# Nanobody substitutions against a Rickettsia felis integrase DNA-binding domain

The target is the integrase DNA-binding domain-containing protein of Rickettsia felis, possibly just one domain of it.

Target sequence: MRKQPLYFNFTKNNLLKIEPPREKRTLYKDTKEKGLVLIVSYGGSKTFYLAQMVKDEYKRIKLGRFPDLPVEEARLMSTPVEK

Starting nanobody, numbered sequentially rather than by an antibody scheme: QVQLVESGGGLVQPGGSLRLSCAASGSTSRILIMGWYRQAPGKQRELVAHIFSSGSTRYADSVKGRFTISRDNAKNTVYLQMNSLKPEDTAVYYCNEKRRPTLSEIPRGSEPYESWGQGTQVTVSS

Here is the predicted structure of the unmutated complex.
Amino acid sequence: MRKQPLYFNFTKNNLLKIEPPREKRTLYKDTKEKGLVLIVSYGGSKTFYLAQMVKDEYKRIKLGRFPDLPVEEARLMSTPVEK
Amino acid sequence: QVQLVESGGGLVQPGGSLRLSCAASGSTSRILIMGWYRQAPGKQRELVAHIFSSGSTRYADSVKGRFTISRDNAKNTVYLQMNSLKPEDTAVYYCNEKRRPTLSEIPRGSEPYESWGQGTQVTVSS
């Protein structure tokens, strides 16, 4: 069985084919949008986060669940605006 | 900060209609998505409908053809027109928005870039 690499281009099809992990949740990183990650839980839920540096610590901010939150919008939520 | 206030819920007979409203206030210019979720007792919250800033819409399969999401930009308000209601539509309906962060929000690191309303009850029963 081929496993999805941990660092790859997030597309709808690539994310749909990720299978639930057997033991521990798995973190994947988008090659297109720096800081966008997907965490897949044991139960199979797929949740986007923005990973960012805050005072010398990486923290993750929940963005929403795939596929309710599509990849394109998750990438926009990972890209700040001036104001 | 975005505040969301839902209204329009109530009790209705099967086959009836309701129109939900969700008024957004605060920092609304950064909103990417507004939508409706629902949660029935003992069930997980589920997506009902999204409207994107582009105007595109998406619906859960269970409501396609019966529910319509729309937006009035002048009022920063999103509506859910619910027709042909069924008992299985009974739930608390929540408005949600997702937005782009600002550069100043990124260093804080802890605030989610979404908001939820407090919910409005829809009950479909004879």
């Amino acid at each position: 069985m081929r496993k999805q690499p941990l660092y790859f281009n997030f597309t709808k099809n690539n994310l749909l084919k990720i299978e639930p992990p057997r033991e521990k949740r798995t973190l994947y990183k988008d090659t297109k949008e720096k800081g966008l990650v997907l965490i897949v839980s044991y139960g199979g839920s797929k949740t986007f986060y923005l990973a960012q540096m805050v005072k010398d610590e990486y923290k993750r901010i929940k963005l929403g669940r795939f596929p309710d939150l599509p990849v394109e919008e998750a990438r926009l939520m990972s890209t700040p605006v001036e104001k | 900060q975005v505040q969301l206030v839902e209204s329009g819920g109530g009790l209705v007979q099967p086959g009836g209609s309701l129109r939900l409203s969700c008024a957004a206030s605060g920092s609304t210019s950064r909103i990417l998505i507004m939508g409706w979720y629902r949660q029935a007792p003992g069930k997980q919250r589920e997506l009902v409908a999204h409207i994107f800033s582009s105007g595109s819409t998406r619906y859960a399969d269970s409501v396609k053809g019966r529910f319509t999401i729309s937006r009035d930009n002048a009022k920063n308000t999103v509506y859910l027109q619910m027709n042909s209601l069924k008992p299985e539509d009974t739930a608390v309906y929540y408005c949600n928005e997702k937005r782009r962060p600002t550069l100043s929000e990124i260093p804080r690191g802890s605030e989610p870039y979404e908001s939820w309303g407090q919910g409005t009850q829809v009950t479909v029963s004879s």

All structures and outcomes here are computed predictions, and none has been measured.

## R58K

R58K, in the nanobody's CDR2, leaves predicted affinity about the same, so the starting design remains the parent. The arginine only grazes target P70, whereas the lysine hydrogen bonds to the backbone of target P67. Both are long and positively charged, which may make them interchangeable beside this loop.

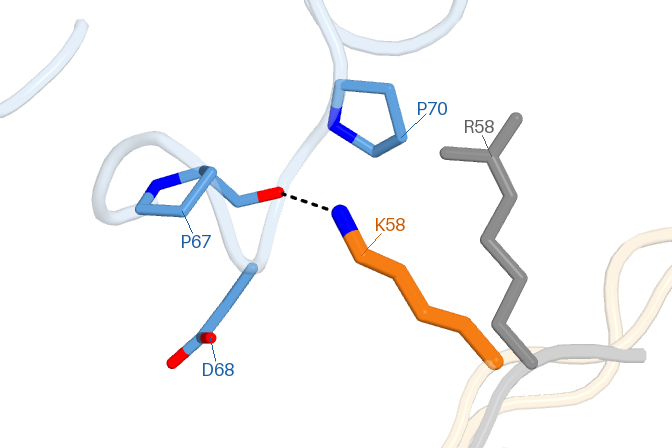
R58K near target P67, D68 and P70, with the old side chain in gray, the new one in orange and target residues in blue. Only one of the repeated predictions is pictured each time, with dashes for its possible hydrogen bonds; only those that persist from model to model count as bonds in the text.

## F52Y and Y113P

This variant is predicted to bind better and becomes the parent. In CDR2, Y52 packs against target P70 and E73 just as the phenylalanine did. In CDR3, P113 keeps the tyrosine's contact with target I61 and adds L63. The compact proline may fit these hydrophobic strand residues well while stiffening CDR3, but the gain belongs to the pair.

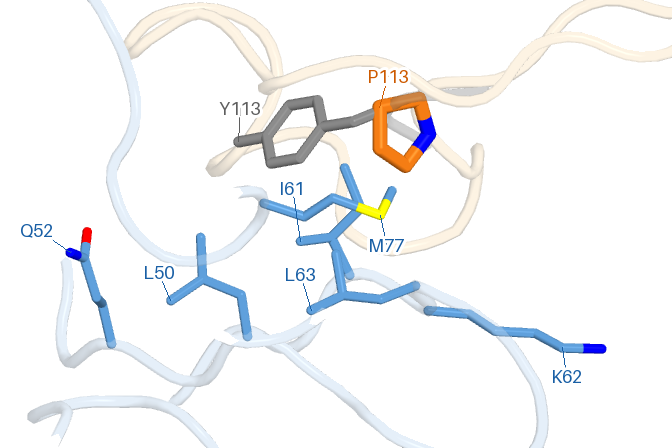
Y113P with target I61, K62, L63 and M77.

## L103V

Predicted affinity hardly moves with L103V, and the parent stays. Like the leucine, this CDR3 valine rests against target P80 and E82 and makes a backbone-to-backbone hydrogen bond with V81. That bond needs no particular side chain, and a smaller hydrophobic group apparently suffices for the packing.

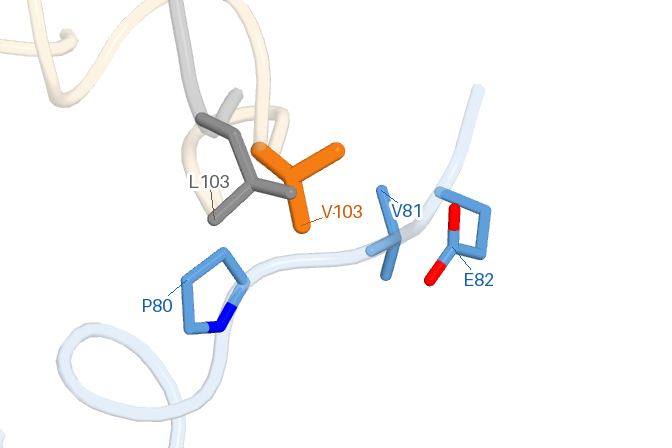
L103V beside target P80, V81 and E82.

## E105D

E105D is computed to be neutral and is not kept. Either acid at this CDR3 position only brushes target I61, so shortening it probably has little to disturb. Nanobody R100 picks up packing against target T79, with no evident benefit.

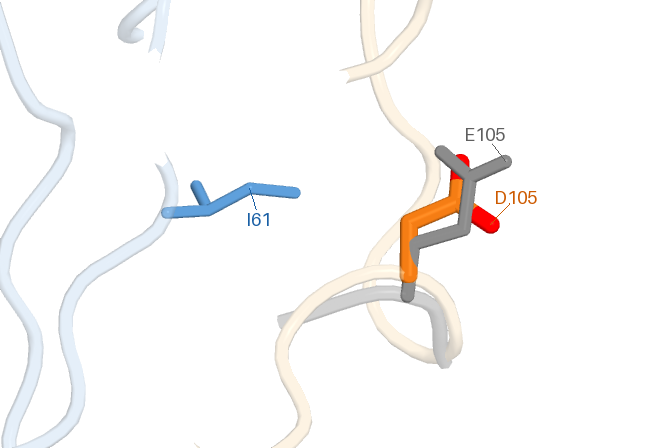
E105D near target I61.

## I106V and G109D

Together, these CDR3 substitutions are predicted to bind about as well as the parent, which stays. V106 retains the isoleucine's hydrophobic contacts with target L50 and P80 despite being one carbon smaller. G109 skims target R60, I61 and K62, but D109 makes no lasting contact, so the added acid finds no steady partner in those basic residues.

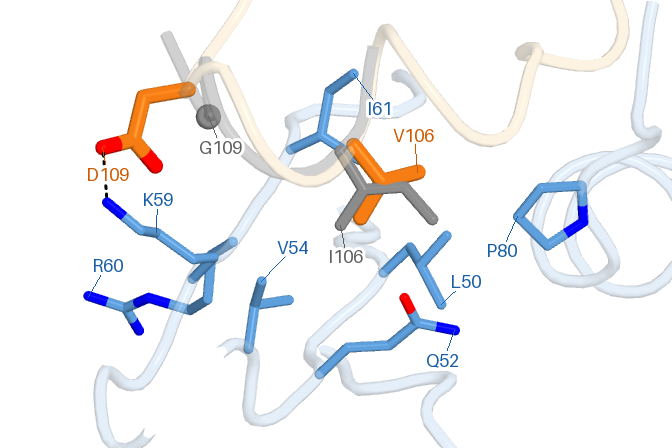
I106V and G109D with target L50, K59, R60, I61 and P80.

## L32P and R100K

Predicted affinity falls with this pair, and it is dropped. In CDR1, L32 lies against L76 and M77 on the target helix, and proline gives up both. In CDR3, K100 still hydrogen bonds to target T79 and packs on V81, but lacks the arginine's bond to the T79 backbone.

Elsewhere, nanobody R30, P101 and P113 lose target V81, M77 and L63 respectively, while P101 gains L63 and I106 gains K59. Lost hydrophobic cover or the missing guanidinium group could each explain the decline.

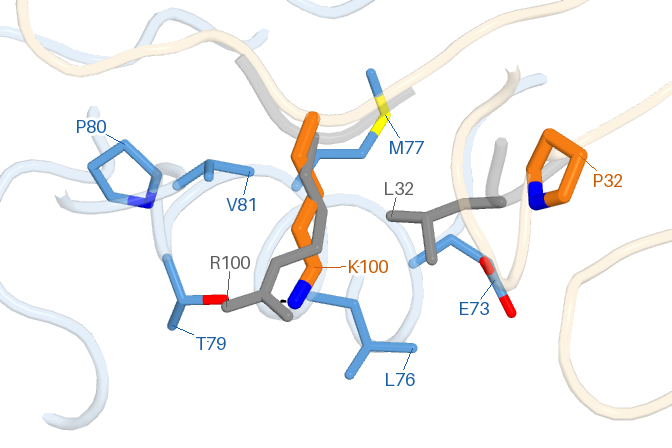
L32P and R100K with target L76, M77, T79 and V81.

## R58V and L103N

The pair is computed to be strongly unfavorable and is discarded. The model can no longer place the nanobody reliably, so only the old contacts offer clues. R58 packs on target P67, which valine may be too short to reach. L103 packs on target P80 and E82, and unlike the valine tolerated there earlier, asparagine is polar. Either substitution could be responsible.

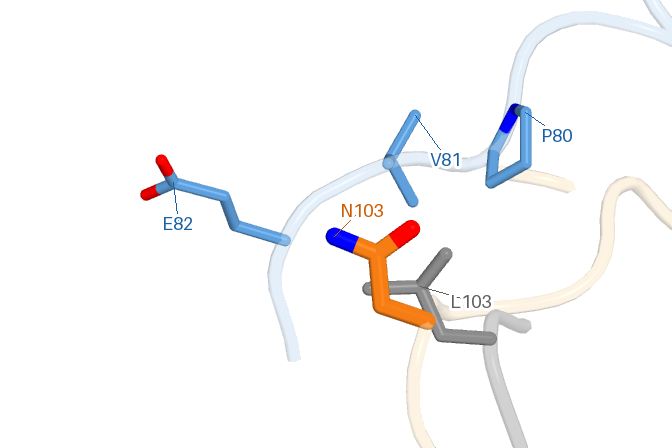
L103N with target P80, V81 and E82.

## Y52F and I106V

This variant shows no real change in predicted affinity, so the parent is retained. F52 covers target P70 and E73 as the tyrosine does, while V106 keeps target L50 and P80 and adds Q52 and I61. The aromatic ring seems to matter more than its hydroxyl. That hints that Y113P drove the earlier gain, although the accompanying I106V prevents a clean test.

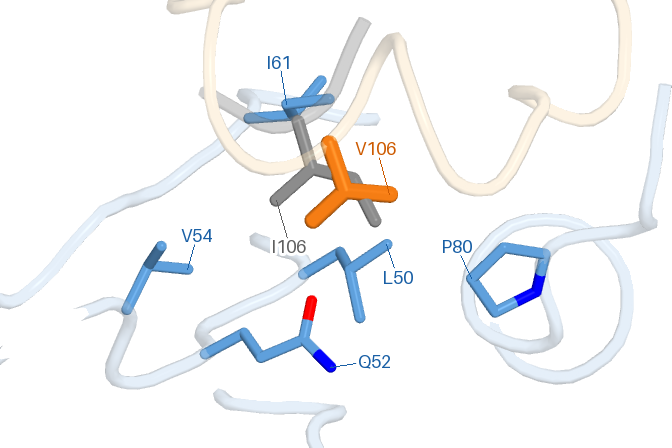
I106V among target L50, Q52, V54, I61 and P80.

## R100F and L103I

Predicted affinity drops sharply, and the parent stands. No dependable binding geometry emerges. The parent's R100 hydrogen bonds to target T79, including its backbone, which a phenylalanine side chain cannot do. L103I is a milder change against target P80 and E82, and the similarly branched valine was tolerated, so R100F is the likelier cause.

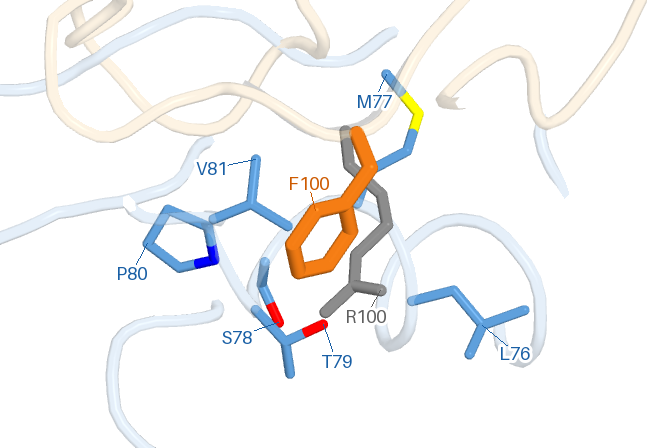
R100F laid onto the parent's pose, with target L76, M77, T79 and V81.

## L32Y and S53H

This variant is predicted to bind far worse and is set aside. Its position on the target becomes uncertain. Tyrosine is bulkier and more polar than leucine and may not fit where L32 meets target L76 and M77. S53, in CDR2, has no stable target contact to lose, though a histidine ring could bring crowding of its own.

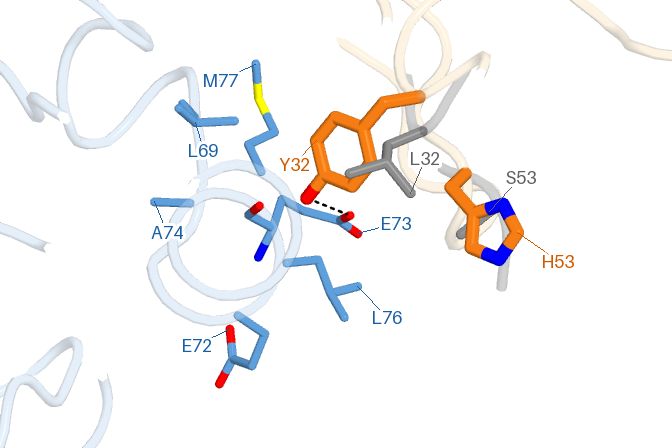
L32Y and S53H near target E72, E73, L76 and M77.

## S53R

Predicted affinity rises with S53R, and this variant becomes the parent. Neither serine nor arginine holds a steady target contact. Elsewhere, nanobody R100 gains packing on target L76, while R30 loses V81. Longer-range attraction to nearby target E73 is plausible, but the contacts do not establish a cause. Since position 53 accepts a large residue, L32Y looks more suspect in the previous variant.

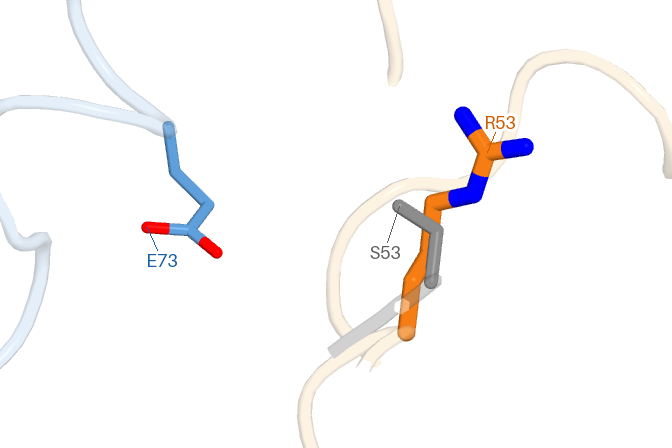
S53R near target E73.

## R100F and G109F

These CDR3 substitutions are computed to be highly unfavorable and are not carried forward. The model finds no convincing complex. R100 packs against target L76, T79 and V81 and hydrogen bonds to the T79 backbone, and phenylalanine could supply only the packing. G109 lightly contacts target K59 and I61, where a large ring might also crowd the interface or restrict the loop.

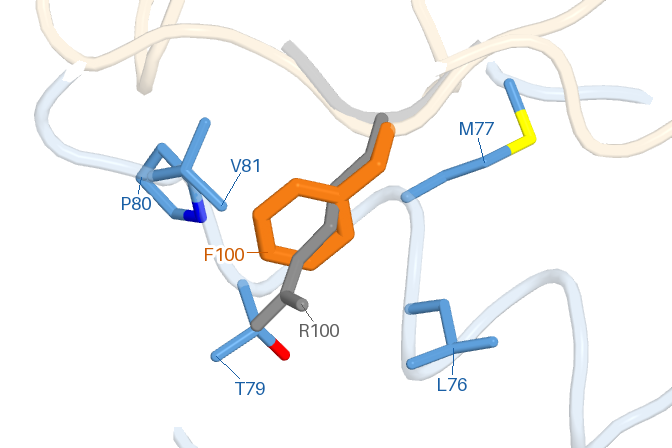
R100F superimposed on the parent's pose, beside target L76, T79 and V81.

## R99F and R100I

Predicted affinity falls steeply for this pair, leaving the parent in place. Again, no trustworthy pose is found. In CDR3, R99 has only a glancing contact with target M77, so its neighbor has more to lose. Isoleucine lacks both the reach and the hydrogen-bond donors that R100 presents to target T79. Removing two positive charges may also contribute.

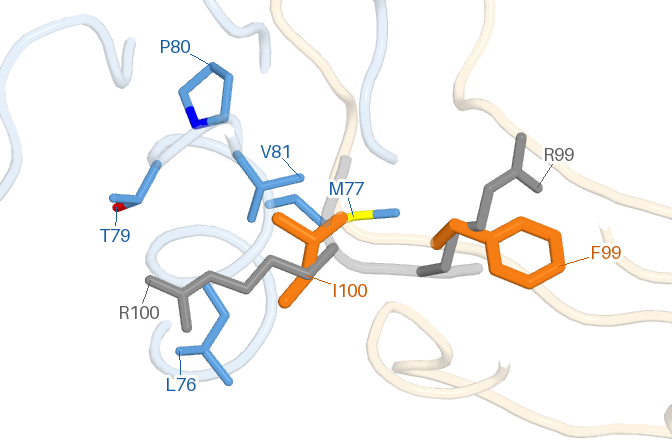
R99F and R100I with target L76, M77, T79 and V81.

## P112D

P112D is predicted to bind much worse and is rejected. This CDR3 proline sits at the fringe of target I61 and K62, and the aspartate packs against K62 without forming a salt bridge. Nanobody I106 and P113 gain contact with target I61. However, Y52 loses a hydrogen bond to the target D68 backbone, R58 loses P67, and R100 loses L76.

Such scattered losses suggest that the proline shapes CDR3 and thereby helps seat the whole nanobody.

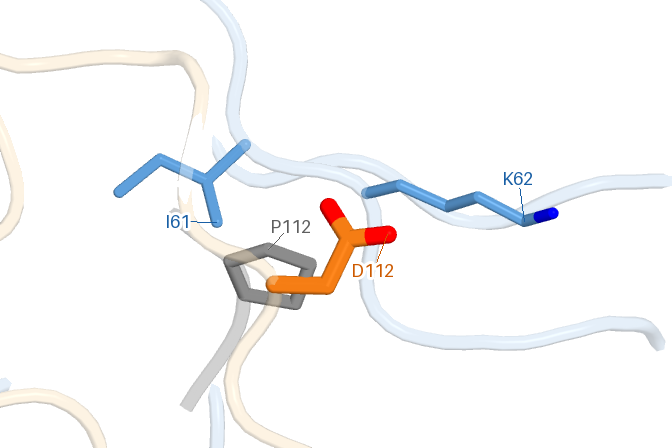
P112D beside target I61 and K62.

## E111D

Shortening this CDR3 acid is computed to be unfavorable, so E111 stays. Glutamate and aspartate both make only marginal contact with target I61, and the contacts do not explain the loss. Aspartate's different backbone preferences might alter the loop.

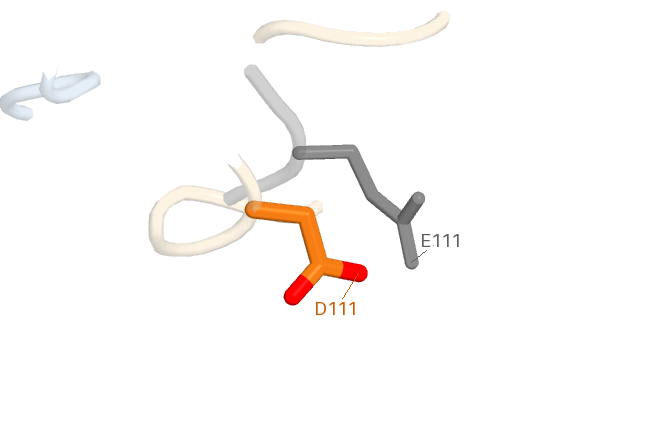
E111D, with no target residue close enough to be drawn.

## R58M and P113Y

The variant is predicted to bind worse, and neither substitution is kept. R58 packs on target P67 and D68 and forms a salt bridge with D68, whereas neutral methionine retains only the D68 packing. Restoring Y113 trades the proline's contacts with target L63 and M77 for I61. Nanobody R100 gains a hydrogen bond to the target L76 backbone, evidently too little to compensate. The lost charge and the lost proline are both plausible causes.

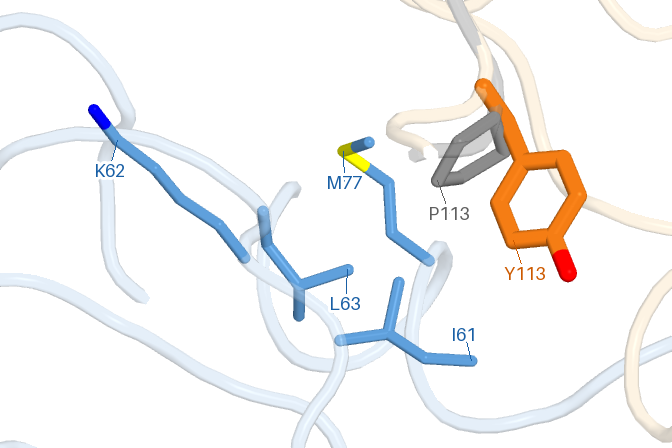
P113Y with target I61, K62, L63 and M77.

## P107G and S110E

This CDR3 pair is computed to be favorable and becomes the parent. Before and after, position 107 only brushes target V54, and position 110 only brushes I61. The contact changes lie elsewhere: nanobody P112 now packs on target L63 and M77, and R100 hydrogen bonds to the L76 backbone. Meanwhile, nanobody I33, K98 and P101 lose target E73, M77 and P80 respectively.

Glycine's flexibility or the added charge may let the loop settle differently, but their effects cannot be separated.

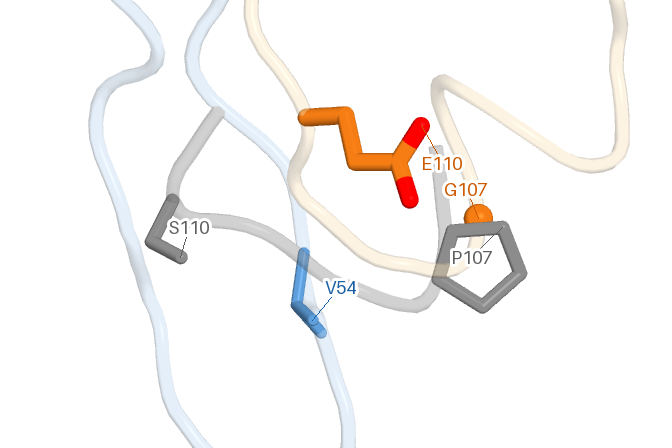
P107G and S110E with target V54.

## L32A and R100F

Predicted affinity falls heavily, and the parent is kept. The nanobody has no well-defined placement on the target. Alanine is probably too small to cover target L76 and M77 as L32 does. Phenylalanine cannot reproduce R100's hydrogen bonds to target L76 and T79, even if it might pack against L76 and V81. Both changes remove features of the same patch, so neither can be singled out.

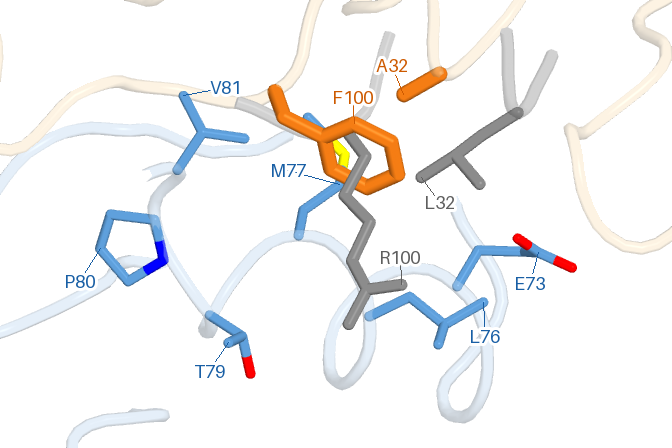
L32A and R100F with target L76, M77, T79 and V81.

## The final design

The best design carries F52Y, S53R, P107G, S110E and Y113P. It is predicted to bind far better than the starting nanobody, with moderate confidence in the modelled interface.

Final sequence: QVQLVESGGGLVQPGGSLRLSCAASGSTSRILIMGWYRQAPGKQRELVAHIYRSGSTRYADSVKGRFTISRDNAKNTVYLQMNSLKPEDTAVYYCNEKRRPTLSEIGRGEEPPESWGQGTQVTVSS

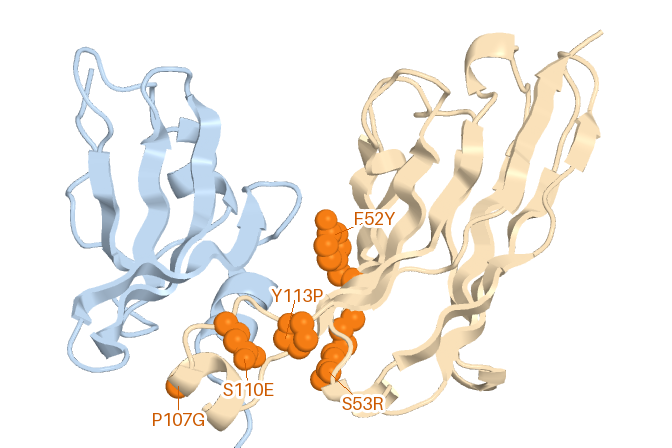
The final complex, with the target in pale blue, the nanobody in pale orange and side chains that differ from the start as orange spheres.

## What this target wants from a binder

The predictions favor a medium-sized hydrophobic residue, L32, against target L76 and M77, and arginine at nanobody position 100. R100 hydrogen bonds to target L76 and T79 while packing on L76 and V81. Every variant replacing either residue is predicted to bind worse, though each also carries a second substitution.

Along the target's P80 to K83 stretch, nanobody P101 and L103 form backbone hydrogen bonds with V81, and T102 packs on K83. Positions 103 and 106 suit branched aliphatic side chains, with valine tolerated at each.

At the target's P67 to P70 loop, nanobody L47 and H50 contact D68. The predictions favor an aromatic ring at 52 and a long, positive side chain at 58, where arginine forms a salt bridge with D68. Arginine is also favored at 53, despite lacking a steady contact.

In CDR3, the predictions favor P112 against target L63 and M77, probably supported by P113, along with the G107 and E110 pair. They argue against aspartate at 111 or 112, hydrophobic replacements for R100, and, less firmly, a polar residue at 103 or a neutral one at 58. Even residues that scarcely meet the target can shift predicted affinity, perhaps by setting the shape of the loop.